The target is a phosphate transport regulator from Pseudokineococcus.

Target sequence, possibly a single domain: MRLRPRSQGSFPVLFGRVAGSVLAGAQVLAELLGGPAAARPALLARLVEAEHDADDAVHLVARRLTSTFGPPFARRDVQHLAQALDTCLDEITATARLVVVHRLETLPREVVDVAQVLVRQAELTVAAMPRVEQADRLAEYWVEVNRLDNRASEVLLGLRATTLDLAEQSGDLVRALRLRDVVERLEAATAAFERLAHVVETIALVEP

Starting nanobody, numbered sequentially along the chain: EVQLVESGGGLVQAGGSLRLSCVASGITLSSKVLAWYRQPPGNERDWVATIVNDVTDYADSVKGRFTVSRDNAKNTLYLQMNSLEPEDTATYYCWDFTSNIWGQGTLVTVSS

Co-folded model of the target and the binder:
């Protein structure tokens, strides 16, 4: 058995693991929403695997925090950061589950567009985690995540209007309600990334 | 059987250059987020560089001297290291964030 010279995980490495799982989940969600409905159960299973990987890494953060004499920044902020990362993936998974459970075969383009916004927010998050101990250098990160949240909110507002038009024109109220639920989950997902970016901004304001 | 294999390490005099390669099998590196880390003797792994799609970022200690790039046709991540200093002596690892796969490392030794 060859020994791998892996760290047990400094906090930035562990945050990177959680963020990597969040990105994997966002990518699977984008594929799930943008692809054929027949592929969705298998893609949901892959997303649940990413969620399990993230849970493991969050658990390691918590264990290391209890055994560490000098964490890189306040213990409360370490916990908030790990929880905020986990919440992003939870909302991504909840969105995918909803689409599968409701059997929504076709999805409006706006849903796919917002999924790509989530992927971009996750990419920015992965890129930020190696520098989280130098959060004062991450202003471009939280500014861009917030800009992306605003863009997603604008797209989803338009989709809410389109969903109401669909209900009026077709009489298919069940589809309209199911799409509204998807919009609400997507709003929650982009808001989770914005709150995560705010945790990083808060760390920057305290740490110098 | 996903594997990342680093190569290109060796002994070099201060001021010299090396190019490290990280070749992937069982996974396509065109997919996304890769990093270089290094572990100096007796220390924890330190972040060196990250590439997200085509956007790169570097640790302050290597900025301007190191360049990360990738060649999707060869499924390979590169680290070009110039103006090497003894403080750059470490085992260098590549990491695929989304699969959480590390390579096995390649040793770089920079002599005075």
């Amino acid at each position: 058995m060859r020994l791998r010279p892996r760290s047990q995980g400094s906090f930035p490495v562990l945050f990177g693991r959680v963020a990597g799982s969040v990105l994997a989940g966002a990518q699977v969600l984008a594929e799930l929403l943008g692809g054929p409905a027949a592929a969705r159960p298998a893609l949901l299973a892959r997303l649940v695997e990413a969620e399990h990987d993230a849970d493991d890494a969050v658990h390691l953060v918590a264990r290391r925090l209890t055994s560490t004499f000098g964490p890189p920044f306040a213990r409360r902020d370490v916990q908030h950061l790990a929880q905020a990362l986990d919440t992003c993936l939870d909302e991504i998974t909840a969105t995918a589950r909803l689409v599968v459970v409701h059997r929504l075969e076709t999805l409006p383009r706006e849903v796919v567009d917002v999924a790509q916004v989530l992927v971009r927010q996750a990419e920015l998050t992965v890129a930020a985690m190696p520098r989280v101990e130098q959060a004062d250098r991450l202003a471009e990160y939280w500014v861009e995540v917030n800009r992306l949240d605003n863009r997603a909110s604008e797209v989803l507002l338009g989709l809410r209007a389109t969903t109401l038009d669909l209900a009026e024109q077709s009489g298919d109220l069940v589809r309209a309600l199911r799409l509204r639920d998807v919009v609400e989950r997507l709003e929650a997902a982009t808001a989770a990334f914005e709150r995560l970016a705010h945790v990083v901004e808060t760390i920057a304001l305290v740490e110098p | 059987e996903v594997q990342l294999v680093e190569s290109g390490g060796g002994l070099v005099q201060a001021g010299g250059s090396l190019r490290l390669s990280c070749v992937a099998s069982g996974i396509t590196l065109s997919s996304k987020v890769l990093a270089w880390y290094r572990q100096p003797p007796g220390n924890e792994r330190d972040w060196v560089a990250t590439i997200v799609n085509d956007v790169t970022d570097y640790a302050d200690s290597v900025k301007g001297r190191f360049t990360v790039s990738r060649d999707n046709a060869k499924n390979t991540l590169y680290l070009q290291m110039n103006s090497l200093e003894p403080e750059d002596t470490a085992t260098y690892y590549c990491w695929d964030f989304t699969s959480n796969i590390w390579g096995q490392g390649t040793l770089v030794t920079v002599s005075s």

Every structure and binding effect described here is computed, and none is measured.

## Variant 1

Problem: In the binder, A59 (CDR2) grazes target R131, T98 (CDR3) rests against target L23 and A24, and I101 (CDR3) has no lasting contact. What does A59P/T98E/I101L do?

Solution: It is predicted to impair binding, and no reliable pose emerges. Proline may strain the backbone, or glutamate may suit its nonpolar neighbors poorly, but the edits cannot be separated.

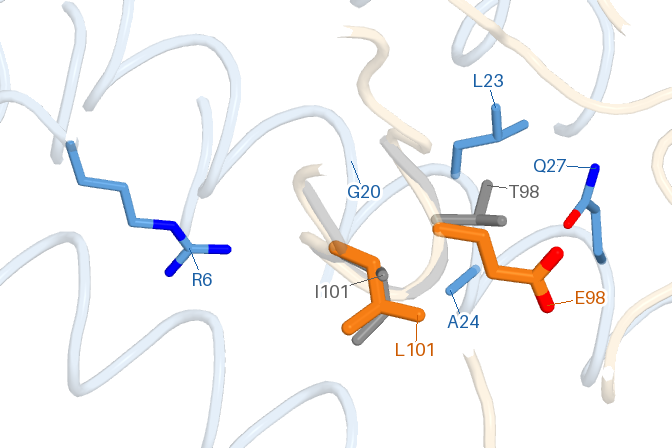
T98E/I101L overlaid on the earlier pose near target L23, A24 and Q27, with old side chains gray, new ones orange and target residues blue. Throughout, dashed lines are the polar contacts of just the one model drawn; the discussion ignores those that don't recur across predictions.

## Variant 2

Problem: Binder V52 in CDR2 leans against target E123. How does V52T fare?

Solution: The edit is computed to be unfavorable, with the binder's placement uncertain. Threonine nearly matches valine in shape, so the position probably prefers a methyl to a hydroxyl.

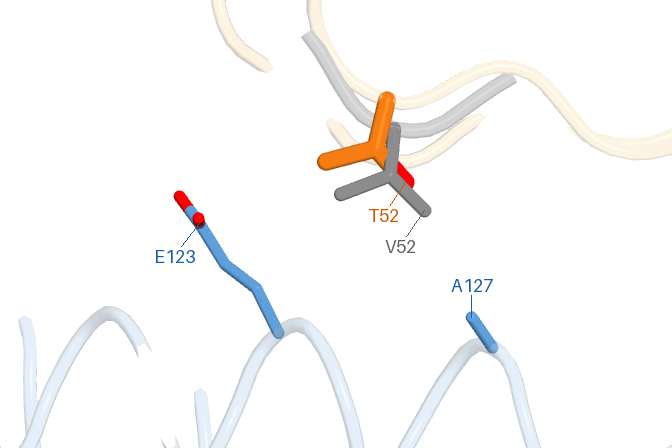
V52T overlaid on the earlier pose, beside target E123 and A127.

## Variant 3

Problem: Binder Y58 in CDR2 makes a backbone hydrogen bond with target R131. What follows from Y58I?

Solution: It is predicted to be deleterious and yields no dependable pose. A backbone bond needs no particular side chain, but the ring may help hold that backbone in place.

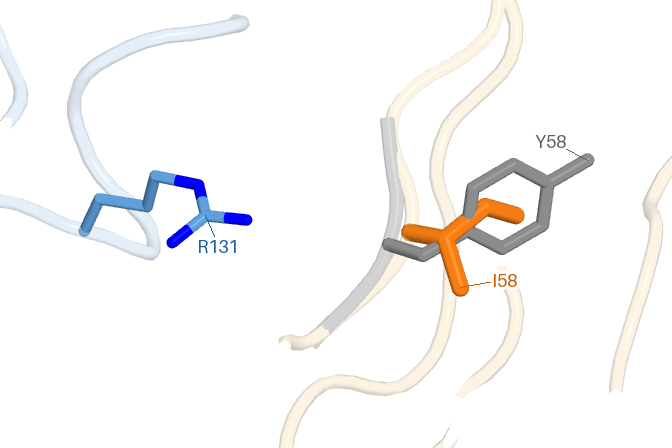
Y58I overlaid on the earlier pose, beside target R131.

## Variant 4

Problem: What if the same tyrosine, bonded to target R131, undergoes the polar edit Y58Q?

Solution: This too is predicted to impair binding, leaving the pose unresolved. Neither a nonpolar nor a polar replacement serves, which suggests that the ring itself matters.

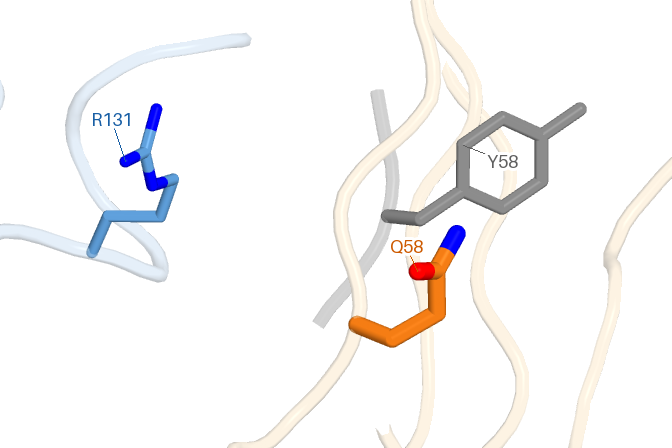
Y58Q beside target R131.

## Variant 5

Problem: Binder K32 in CDR1 just brushes target Q27. What is the effect of K32R, which keeps the charge?

Solution: It is computed to be strongly favorable and replaces the starting design as the incumbent, the best so far. R32 has no persistent target contact, and binder D60 loses its salt bridge to target R131, so the contacts do not explain the gain.

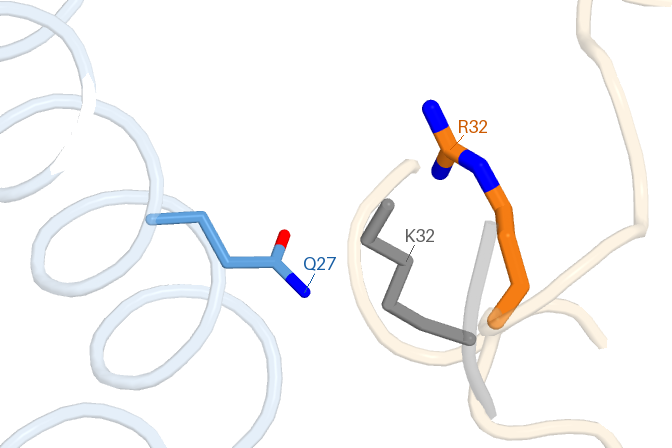
K32R near target Q27.

## Variant 6

Problem: Binder F97 in CDR3 lies against target G16 and V126. How does F97L compare?

Solution: The edit is predicted to be strongly deleterious, and the binder finds no clear placement. Glycine leaves a helix surface exposed, and a flat ring probably covers it better than branched leucine.

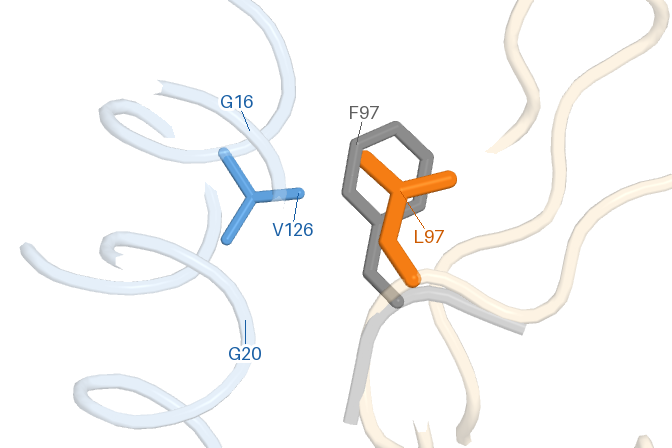
F97L with target G16, G20 and V126.

## Variant 7

Problem: F97Y adds a hydroxyl to that same ring over target G16 and V126. What happens?

Solution: It is predicted to improve binding greatly and joins K32R in the incumbent. Y97 keeps both contacts, preserving the aromatic fit. No new hydrogen bond appears to account for the gain.

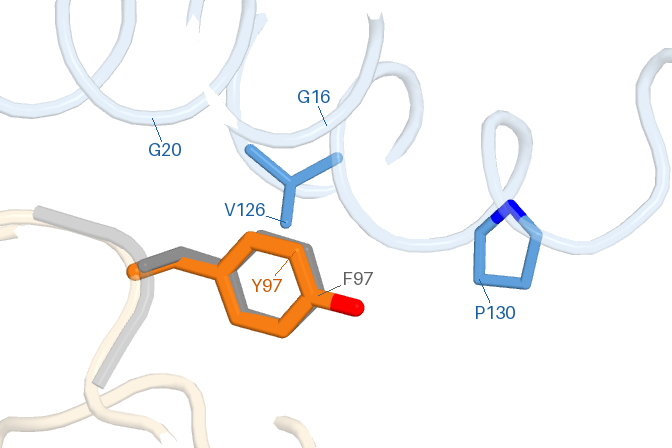
F97Y with target G16, G20, V126 and P130.

## Variant 8

Problem: Binder V33 in CDR1 contacts target L23 and V126, while N100 in CDR3 meets target R17. What does V33W/N100P do?

Solution: The pair is computed to be highly unfavorable. The binder adopts another pose, with W33 against target V58, V61, A62, L65, Q79 and A82, and P100 against target R75. Tryptophan's bulk or proline's rigidity may be incompatible with the original site.

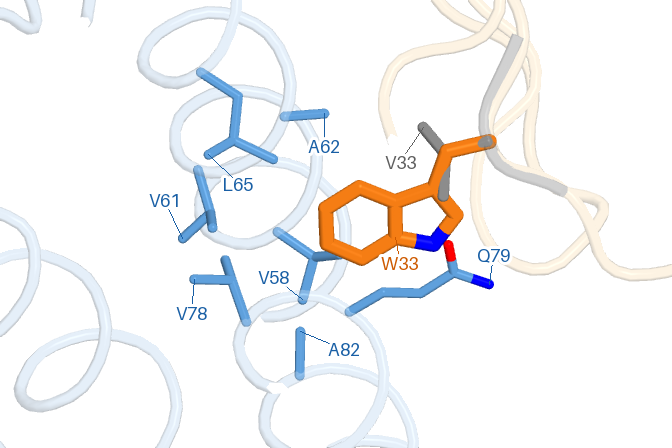
V33W among target V58, V61, A62, L65, Q79 and A82, with the old binder overlaid on the new pose.

## Variant 9

Problem: Binder T98 sits against target L23 and A24. How does the incumbent respond to T98N?

Solution: The edit is predicted to impair binding severely. N98 retains L23 and hydrogen-bonds to target Q27, but loses A24, and binder E44 loses a hydrogen bond to the backbone of target S10. In this background, the new bond apparently fails to offset the losses.

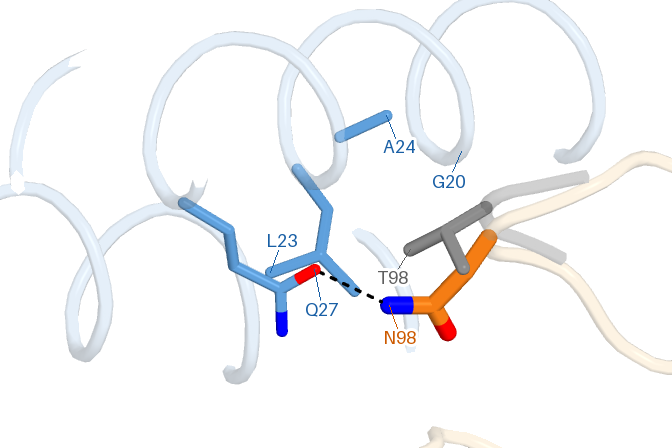
T98N with target L23, A24 and Q27.

## Variant 10

Problem: Binder V33 touches target L23 and V126, and Y97 covers target G16 and V126. What comes of V33L/Y97Q?

Solution: It is predicted to be highly deleterious, with no trustworthy pose. Losing the ring is a plausible cause, given F97L, though the larger residue at 33 may contribute.

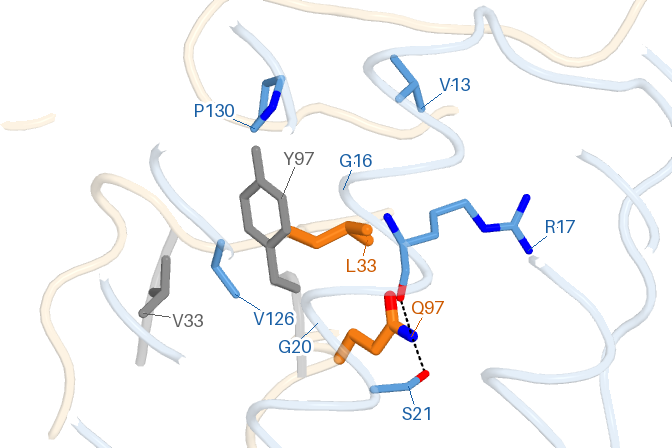
V33L/Y97Q with target G16, R17, G20 and V126.

## Variant 11

Problem: V33A/N53G shortens two binder residues: V33, against target L23 and V126, and N53 in CDR2, hydrogen-bonded to target E123. What is the result?

Solution: The pair is predicted to be beneficial and enters the incumbent. A33 keeps only V126, G53 has no stable contact, and binder S31 gains a backbone hydrogen bond with target Q27. Binder T98 loses L23, and E44 loses its bond to target S10. Smaller residues may let the loops settle differently, but neither edit is tested alone.

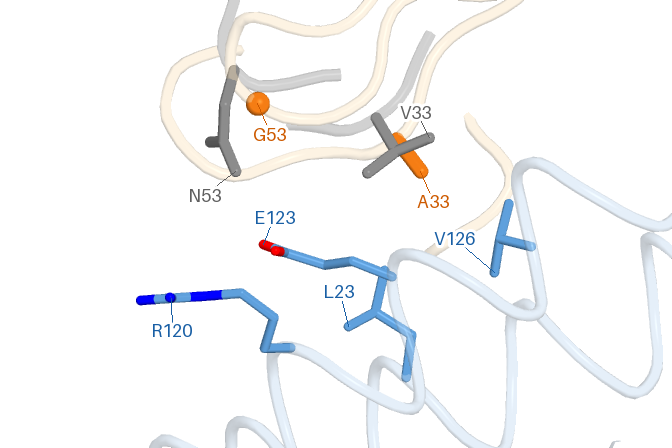
V33A/N53G with target L23, R120, E123 and V126.

## Variant 12

Problem: Binder A33 now touches target V126, and N100 still meets target R17. How does A33L/N100Q fare?

Solution: It is computed to be very unfavorable, and no convincing pose forms. Every variant that enlarges residue 33 has fared poorly, hinting at limited room, although each carries another edit.

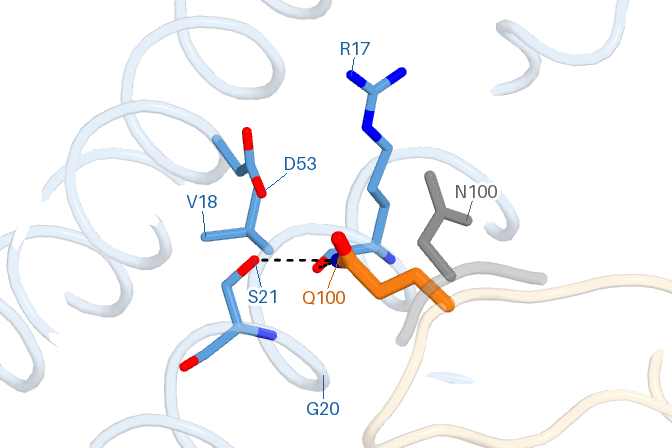
N100Q with target R17, G20 and S21.

## Variant 13

Problem: Binder V55 in CDR2 has no regular contact, W95 in CDR3 lies along target V13, G16 and R17, and T98 touches target A24. What does V55I/W95Y/T98N do?

Solution: The trio is predicted to improve binding and is carried into the incumbent. I55 reaches target R120, L124 and A127, and binder D54 gains a salt bridge to R120. Y95 only skims R17, while N98 hydrogen-bonds to target Q27. The added CDR2 contacts may drive the gain, but no edit is isolated. T98N alone was computed to be very unfavorable earlier, so it either depends on context or is outweighed here.

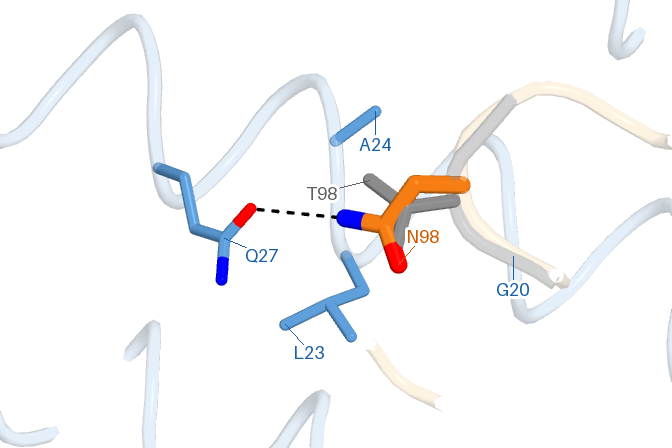
T98N with target L23, A24 and Q27.

## Variant 14

Problem: Binder Y97 rests on target G16 and V126, and N100 on target R17. What follows from Y97V/N100L?

Solution: The variant is predicted to be deleterious. V97 makes only glancing contact with target G16, G20 and V126, while L100 keeps R17. Binder I55 gains target E123, but A33 loses V126. Valine is probably too small to replace the ring, though N100L may share responsibility.

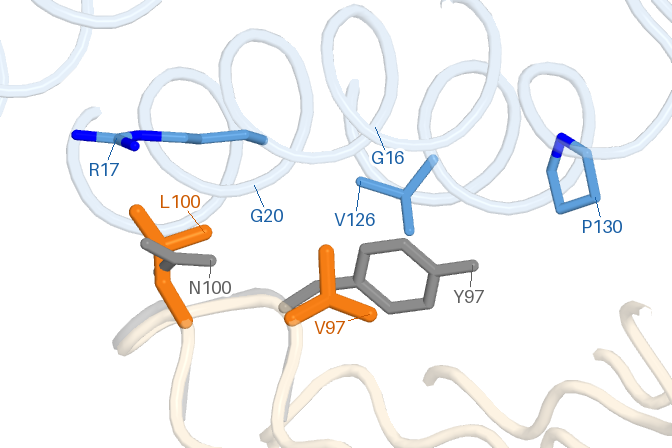
Y97V/N100L with target G16, R17, G20 and V126.

## Variant 15

Problem: Y97D puts an acid where the binder's ring meets target G16 and V126, near target R17. What is its effect?

Solution: It is predicted to impair binding sharply, and the pose becomes indeterminate. Aspartate likely sacrifices the ring's coverage and brings a charge onto a largely nonpolar patch.

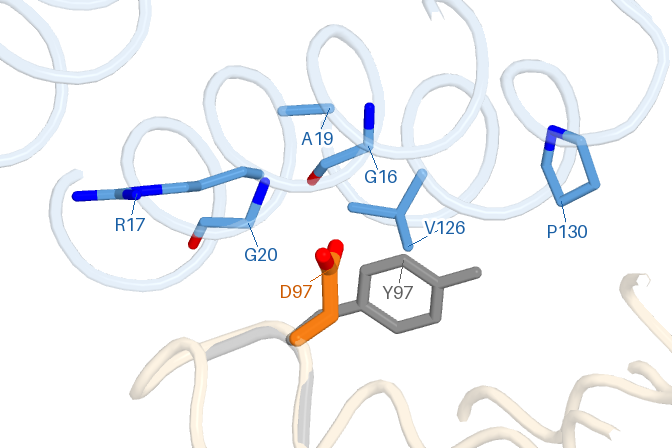
Y97D overlaid on the earlier pose, near target G16, R17, G20 and V126.

## Variant 16

Problem: Binder Y95 makes only light contact with target R17. How does Y95I compare?

Solution: The edit is computed to be unfavorable. I95 has no sustained target contact, although binder W102 now touches target V13. An aromatic residue here may help shape CDR3 even when it contacts little.

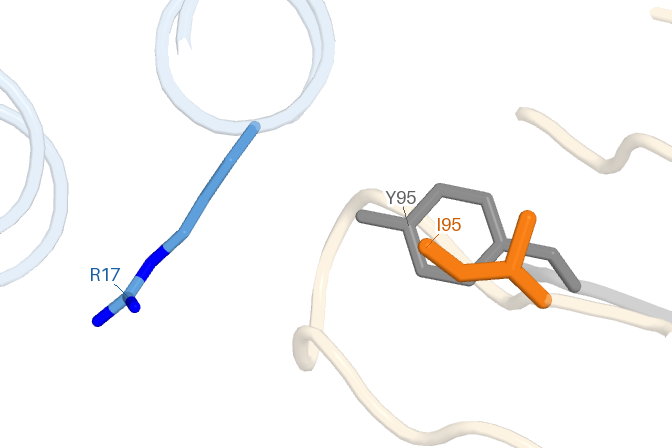
Y95I near target R17.

## Variant 17

Problem: Y97W enlarges the binder's ring over target G16 and V126. What happens?

Solution: It is predicted to be neutral, so the incumbent keeps Y97. W97 extends to target G20 and P130, and binder T50 gains target A127, but A33 loses V126. The patch seems to accept either ring, with gains and losses balancing.

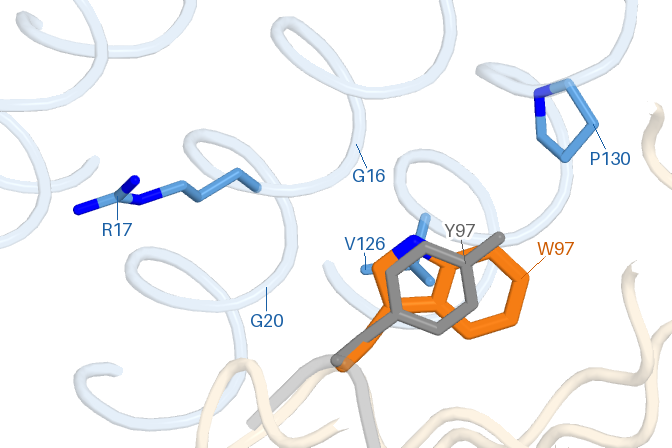
Y97W with target G16, G20, V126 and P130.

## What the target wants

The best design is variant 13, which carries K32R/V33A/N53G/V55I/W95Y/F97Y/T98N. It is predicted to bind far better than the start, and its interface is modelled with confidence.

Final sequence: EVQLVESGGGLVQAGGSLRLSCVASGITLSSRALAWYRQPPGNERDWVATIVGDITDYADSVKGRFTVSRDNAKNTLYLQMNSLEPEDTATYYCYDYNSNIWGQGTLVTVSS

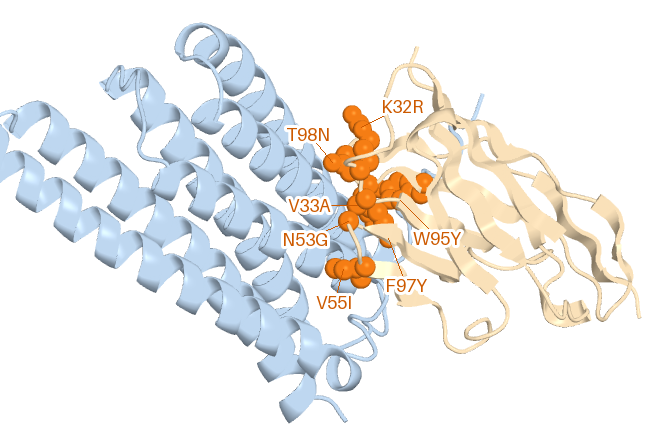
The final complex, with the target pale blue, the binder pale orange and side chains that differ from the start as orange spheres.

The predictions most clearly favor an aromatic residue at binder position 97, over target G16 and V126, with tyrosine or tryptophan ahead of phenylalanine. They also favor arginine at 32, valine at 52 against target E123, tyrosine at 58 beside target R131, and a ring at 95. Support for alanine at 33, glycine at 53 and isoleucine at 55, which meets target R120, L124 and A127, comes only from combined edits.

Around these, the modelled binder pairs acids with target arginines: D54 with R120, D57 with R131, and D60 with R131 and R137. Binder framework residues Y37 and W47 cover target V13 and P130/R131, respectively. Binder S31 and N98 hydrogen-bond to target Q27, and N100 rests against target R17.

The predictions disfavor nonaromatic residues at binder positions 58, 95 and 97, threonine at 52 and, more tentatively, bulk at 33. They also warn against judging an edit by a single new hydrogen bond, as T98N shows.